Interviewer: What surface does this minibinder cover on its target, a copper(I)-binding protein from Sphingomonadaceae?

The target sequence is MRFPITAAIASIALFACSSAEEAAPLETVENAWVRLPAVDGRPAAAYFMLNGGEAGDTLLAVDSERVATIELHETTMEDGVMRMRPIMSADVPAGETVAFEPGGRHAMLFGIDPEITPGTSVSLNFRFDSGRDVSVDAVTIAAGGDAPFEAAQPE

The 87-residue starting binder is MSEEELKRYMDRLEILLMEAFDLLSEGADEITVKFHVDSDNERVKRIVKRFIKEELRIQLKFAEERGENFYATVEREGNDFIVYLRR

Here is the predicted structure of the unmutated complex.
């Protein structure tokens, strides 16, 4: 009759490695914020992050019940020269994050409700080519205020 | 050009200038903003130039309130407005 032996040393350490905590899925739209105009009747600008998810998508429009018209624009920089042009859509490739940020792309908000004050939120609805609609609450900041989010590194 | 169209040009220009100041505050040394107005009407171009100067005053005041002093000039070449911004 023989007692079993023990080469059991290895059993400890690697149990802890396997808990790949399931990462929460990224929201389709994150860090949405609006800079309110310095003068009533002038436009606001909205900025946000778009996550493409597994399949990717294309943003077609942004809407709000508190805003009369929203246009998408892209700012380009070449040799220190800024120019702006309208765009009809924004692609968000699968697995990627696309930022709408100052000096890049933004949503231009015409006719924003003048009763919105800095620090409150405004609802934005994002319409995608896939047929998905996503609503988020955007943080509002004053015209001279700082951006409320640090630039997130994609991936 | 209608008043609505002109307002749309000025609104776009306001956002572009605001974003240029954001980039300066983030550390850019200089930025040039070039903006085209599709009009041969000299009155329209004077209105746009006056609007640029007003917007620059607003943005320079916001910067000053943050302890930043920037320099801004505006030039016009035909239908193009060119705004030079620097530290």

Designer: It covers a face of strands rich in methionine and histidine, with bordering loops. The binder's first helix lies across that face, its first strand pairs with the target's backbone around M82, and its second helix reaches the loops. All structures and binding effects here are computed, not measured, and may be mistaken.

Interviewer: What does L23M do, in the binder's first helix?

Designer: Predicted binding is unchanged. Methionine rests against the target's M82 and G103 just as leucine does, so either greasy side chain seems to serve. The starting design remains the current lead.

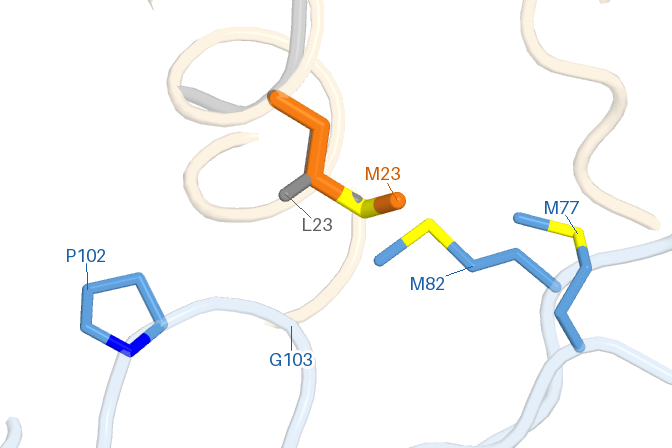
L23M beside target M82 and G103, with the old side chain gray, the new one orange and target residues blue. Throughout, dashed lines are the polar contacts of just the one model drawn; some don't hold up in repeat predictions, and the text doesn't count them.

Interviewer: And I15F, on the same helix?

Designer: It is expected to reduce affinity sharply. Isoleucine nestles among target P43, A45, M84, H106 and M108. Phenylalanine loses P43 and M84, and binder E19 stops packing against target Y47. The rigid ring probably fits this hollow poorly and disturbs its neighbors.

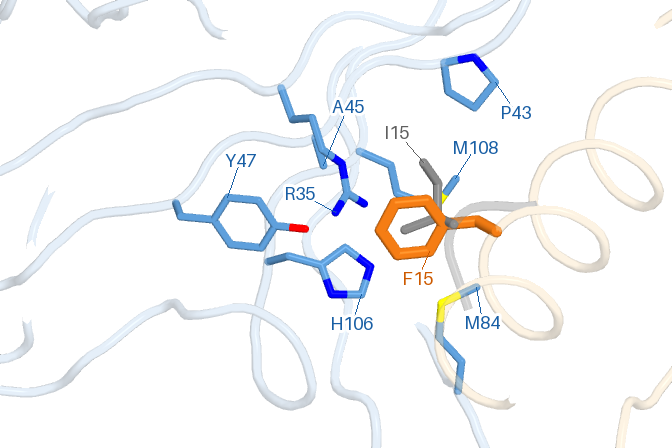
I15F with target P43, A45, M84, H106 and M108.

Interviewer: What about L16T, E19A, L23A and F51K together?

Designer: That variant is predicted to be strongly deleterious. Alanine cannot make E19's hydrogen bonds to target Y47, T75, H106 and the G103 backbone. T16 keeps target M84 but loses M82 and R83, and A23 only grazes the surface. In the second helix, K51 puts a positive charge near target R42. Any of these could contribute.

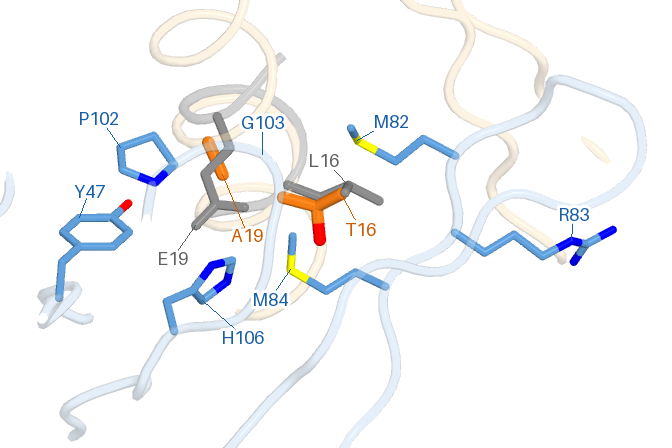
E19A and L16T with target Y47, M82, M84 and H106.

Interviewer: How does D11W fare, in the first helix?

Designer: It is predicted to be neutral. Aspartate lies against target P43 and F110, and tryptophan extends that contact to G41 and R42. Covering more of this loop brings no evident benefit, so the current lead keeps D11.

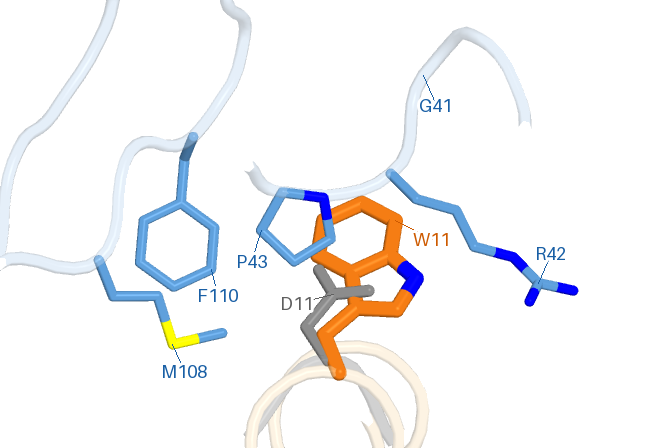
D11W with target G41, R42, P43 and F110.

Interviewer: What happens with V33F, in the binder's first strand?

Designer: Predicted binding is reduced. Both side chains touch target M82, but with phenylalanine, binder A20 loses M82 and binder L16 loses target R83. The ring may crowd the space where the binder's helix and strand meet the target.

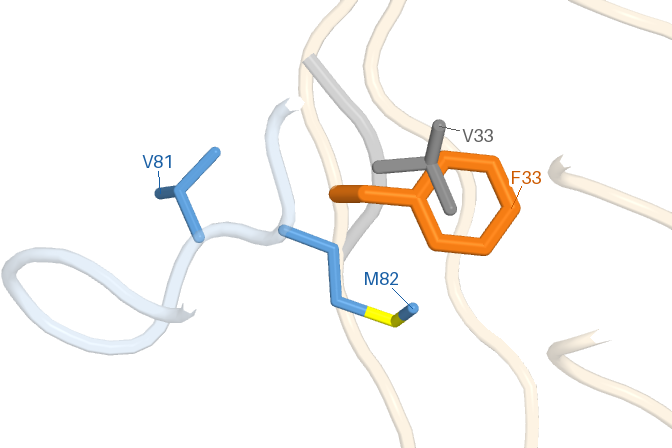
V33F with target V81 and M82.

Interviewer: And F51E, in the second helix?

Designer: No change in affinity is expected. Phenylalanine leans on target R42, while glutamate makes no lasting contact despite its complementary charge. That packing appears dispensable.

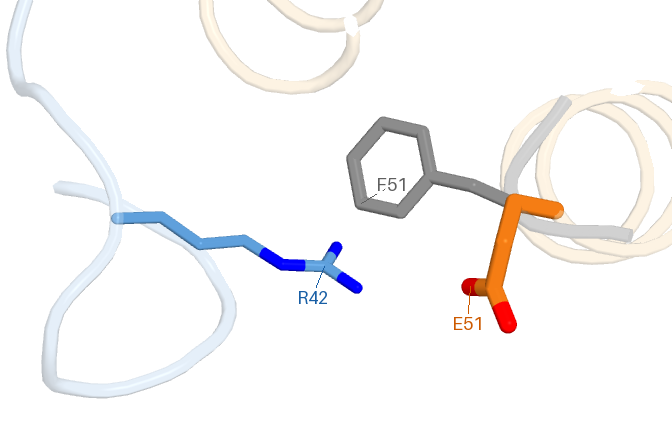
F51E with target R42.

Interviewer: Suppose we combine R8N, I15Y, D22L and R66N.

Designer: Predicted binding is greatly reduced. N8 gives up the salt bridge to target E71 and the packing on F110, while L22 still touches target R35 but cannot pair with its charge. N66 loses only a glancing contact. Y15 hydrogen-bonds to target Y47 and H106, and binder E19 loses its bonds to those same residues. The tyrosine may be displacing it, echoing the trouble with phenylalanine at 15, though the mutations cannot be judged separately.

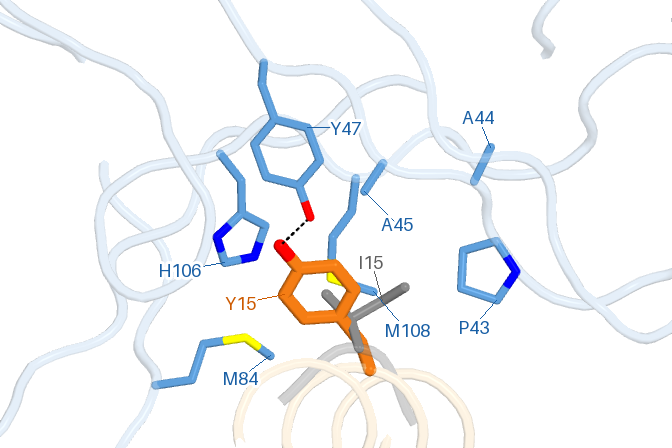
I15Y with target A45, Y47, M84 and H106.

Interviewer: What does F62L do, in the second helix?

Designer: The mutation is predicted to be neutral. Phenylalanine sits against the target's loop residues A38, A143 and G144, and leucine keeps the latter pair. Binder E19 also loses its packing on target Y47, at no apparent cost. An aromatic ring seems optional at 62.

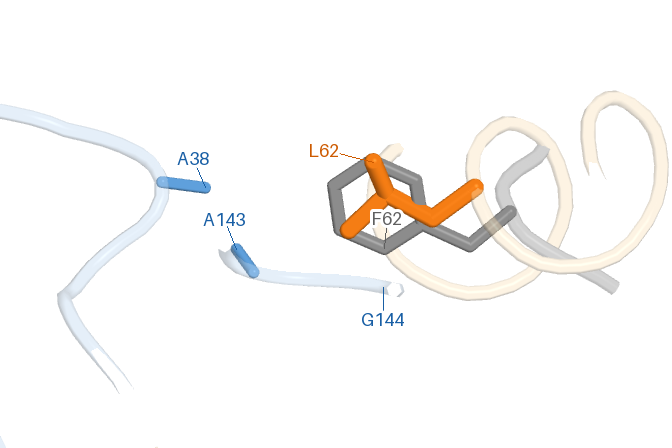
F62L with target A38, A143 and G144.

Interviewer: And F62A?

Designer: That is expected to reduce affinity substantially. Alanine makes no stable contact with those loops, and binder E19 loses its hydrogen bond to the target's G103 backbone. Taken with leucine, this suggests that 62 needs enough nonpolar bulk to reach the loops, perhaps steadying the whole binder.

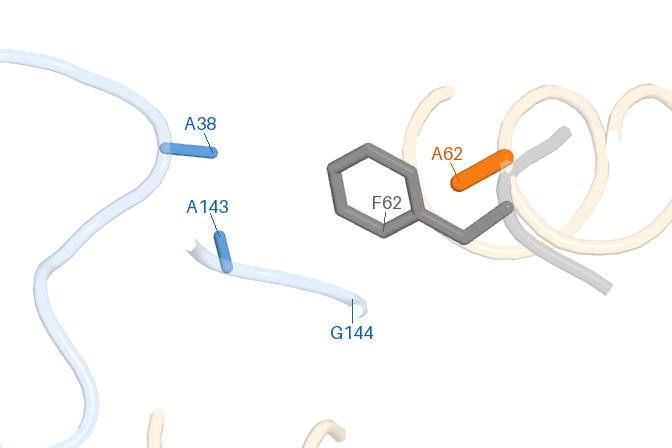
F62A with target A38, A143 and G144.

Interviewer: How about E14K, E19Q, E54D and F62L together?

Designer: Predicted binding is reduced. In the first helix, K14 still touches target R42 but forfeits the salt bridge. Q19 keeps the hydrogen bonds to target Y47, T75 and H106, though not to G103, and binder I15 slips off target A45, M84 and H106. Position 54 has no lasting contact either way, and F62L alone is predicted to be neutral. The charge reversal is a plausible cause, but it is not isolated.

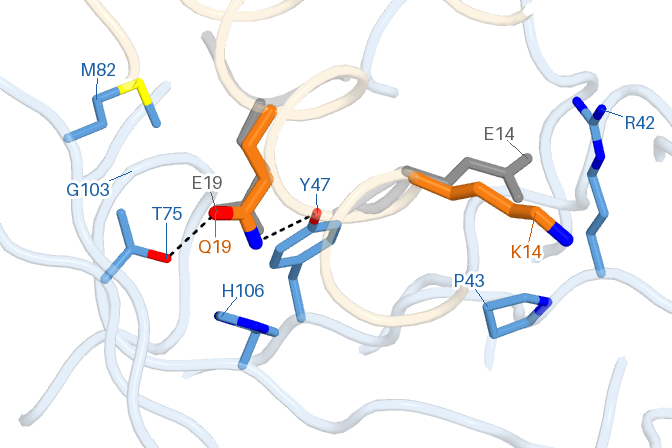
E19Q and E14K with target R42, Y47, T75 and H106.

Interviewer: What about I31V, in the first strand?

Designer: It leaves predicted binding unchanged. Valine still reaches target M82, so isoleucine's extra carbon apparently adds little. The starting design is still the current lead.

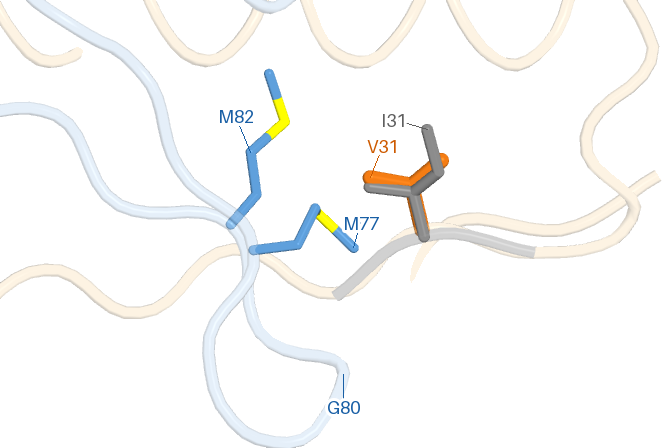
I31V with target M77, G80 and M82.

Interviewer: What does R12Y do, in the first helix?

Designer: It is expected to enhance affinity. Arginine forms a salt bridge with target E71 and lies against M108. Tyrosine hydrogen-bonds to E71, keeps M108, and adds H73, M84 and F110. Its ring likely suits this largely nonpolar patch while its hydroxyl satisfies the carboxylate. This variant becomes the current lead.

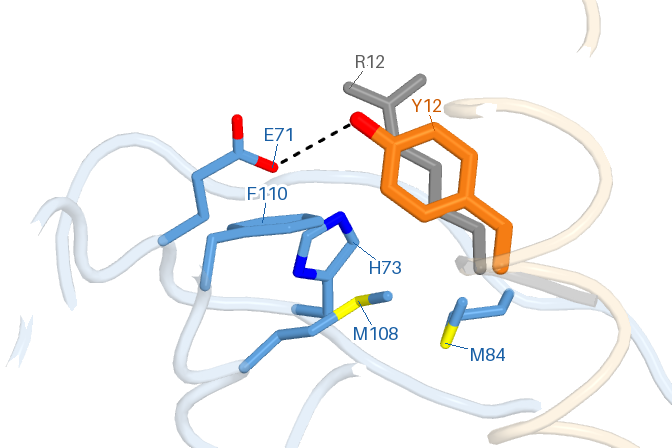
R12Y with target E71, H73, M84, M108 and F110.

Interviewer: From there, what about Y12T, E14W, T32N and F62T?

Designer: Predicted binding is heavily reduced. Of the tyrosine's target partners, T12 retains only M84. W14 spreads over the target loop from P37 to P43 and hydrogen-bonds to its backbone, but loses the R42 salt bridge. N32 preserves the backbone pairing with target M82, while T62 reaches only G144. Shrinking 12 and 62 plausibly outweighs any new contacts, although no single mutation can be blamed.

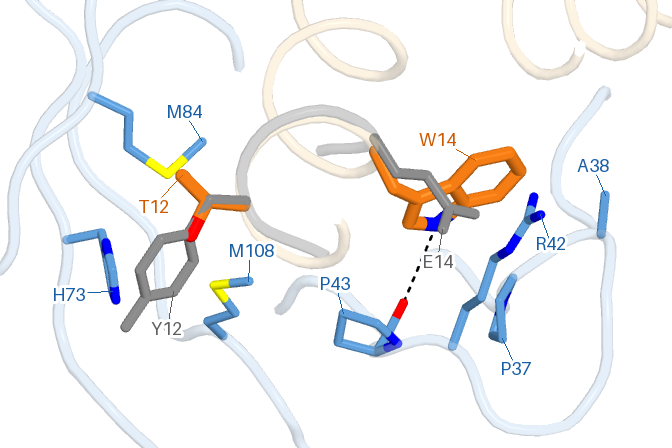
Y12T and E14W with target R42, P43, H73, M84 and M108.

Interviewer: And M18E, further along the first helix?

Designer: Predicted binding is improved. Methionine merely rests against target R35. Glutamate keeps that packing and adds a salt bridge, joining binder D22 at the same arginine. Matching the charge probably explains the gain, and the current lead now carries both Y12 and E18.

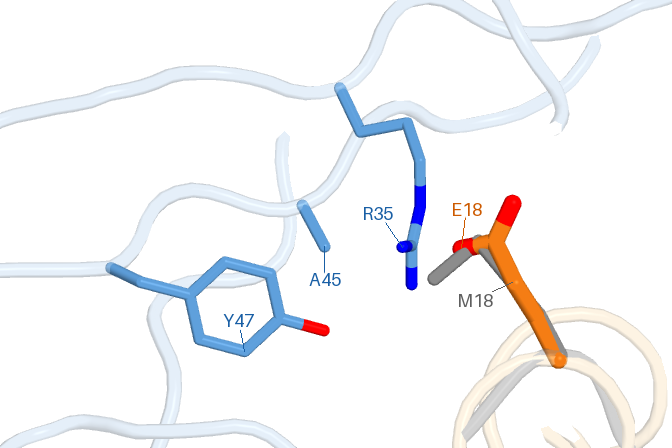
M18E with target R35, A45 and Y47.

Interviewer: What happens with S25K, near the end of that helix?

Designer: It is predicted to be neutral. Serine has no regular partner on the target. Lysine forms a salt bridge with target D146, as does binder R66 in this variant, but it also comes close to the positive R35. Attraction and repulsion may cancel, and the current lead keeps serine.

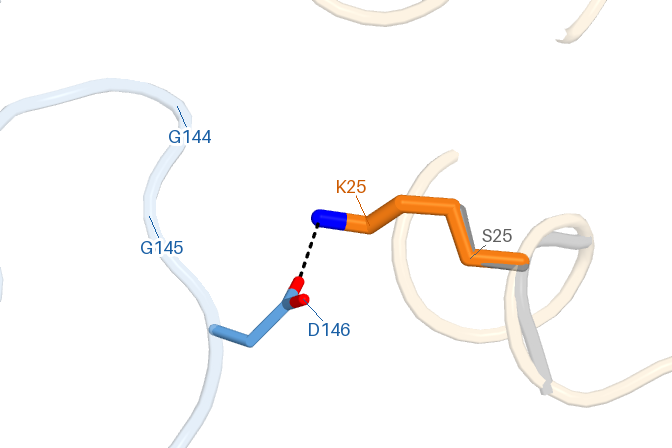
S25K with target G144, G145 and D146.

Interviewer: And V33I, in the first strand?

Designer: Affinity is expected to stay about the same. Isoleucine touches target M82 as valine does. Binder L16 gains target T75, and binder K34 no longer sits near target R83, without a clear net effect. The site seems to accept an extra carbon more readily than a ring, and V33 stays.

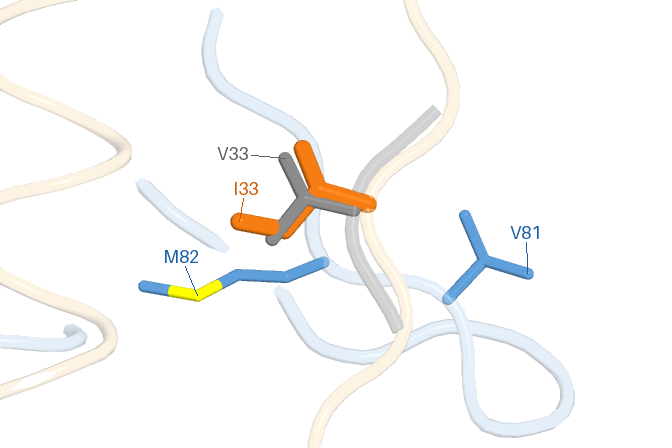
V33I with target V81 and M82.

Interviewer: What about E19Q, A20G, E26K and K34I together?

Designer: The combination is predicted to be beneficial, and it becomes the current lead. In the strand, I34 packs against target V81 and removes a positive charge from beside R83. Q19 keeps the hydrogen bonds to target Y47, T75, H106 and G103. G20 largely withdraws from target M82, and K26 just brushes P102. Elsewhere, binder L16 gains target T75, while I15, V33 and F51 lose target H106, M82 and R42 respectively. Relieving the repulsion may help, but no mutation can take the credit alone, and E19Q also appears in a variant with reduced predicted binding.

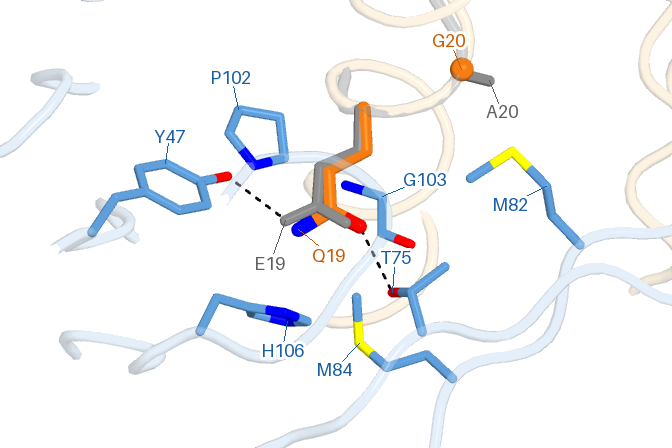
E19Q and A20G with target Y47, T75, M82, G103 and H106.

Interviewer: Which design comes out best overall?

Designer: That one, carrying R12Y, M18E, E19Q, A20G, E26K and K34I. Its predicted binding is greatly improved over the start, and its interface is modelled with confidence.

Its sequence is MSEEELKRYMDYLEILLEQGFDLLSKGADEITVIFHVDSDNERVKRIVKRFIKEELRIQLKFAEERGENFYATVEREGNDFIVYLRR

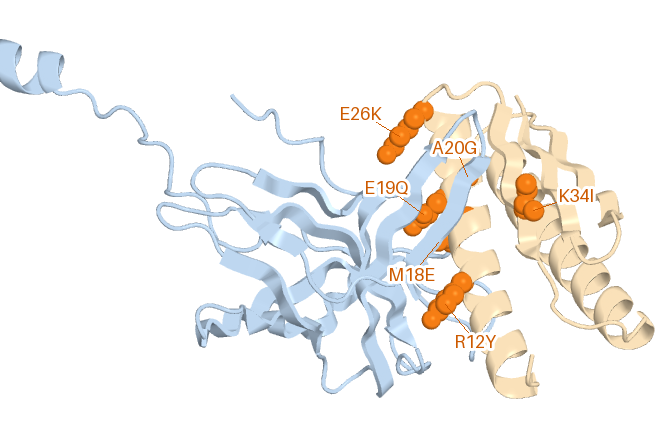
The final complex, with the target pale blue, the binder pale orange and side chains that differ from the start as orange spheres.

Interviewer: So what does this target want from a binder?

Designer: The predictions favor a first helix that matches both shape and charge. That means tyrosine at binder position 12 for the patch around target E71 and M108, a branched aliphatic residue at 15, and glutamate at 18 facing target R35. Glutamate or glutamine at 19 supplies hydrogen bonds to target Y47, T75 and H106. The best design also keeps binder R8 paired with target E71, E14 with R42, and D22 with R35, although those positions change only in combinations.

Around target M82, the predictions favor moderately sized nonpolar side chains at binder 16, 23, 31 and 33, with backbone pairing at 32 and possibly a nonpolar residue at 34. Binder 62 needs a side chain as substantial as leucine or phenylalanine to reach the loops.

They argue against aromatic rings at 15 and 33, against shrinking 62 to alanine, and, more tentatively, against positive charges beside the target's arginines. Extra contacts at the margins, as at 11 and 25, bring no predicted gain.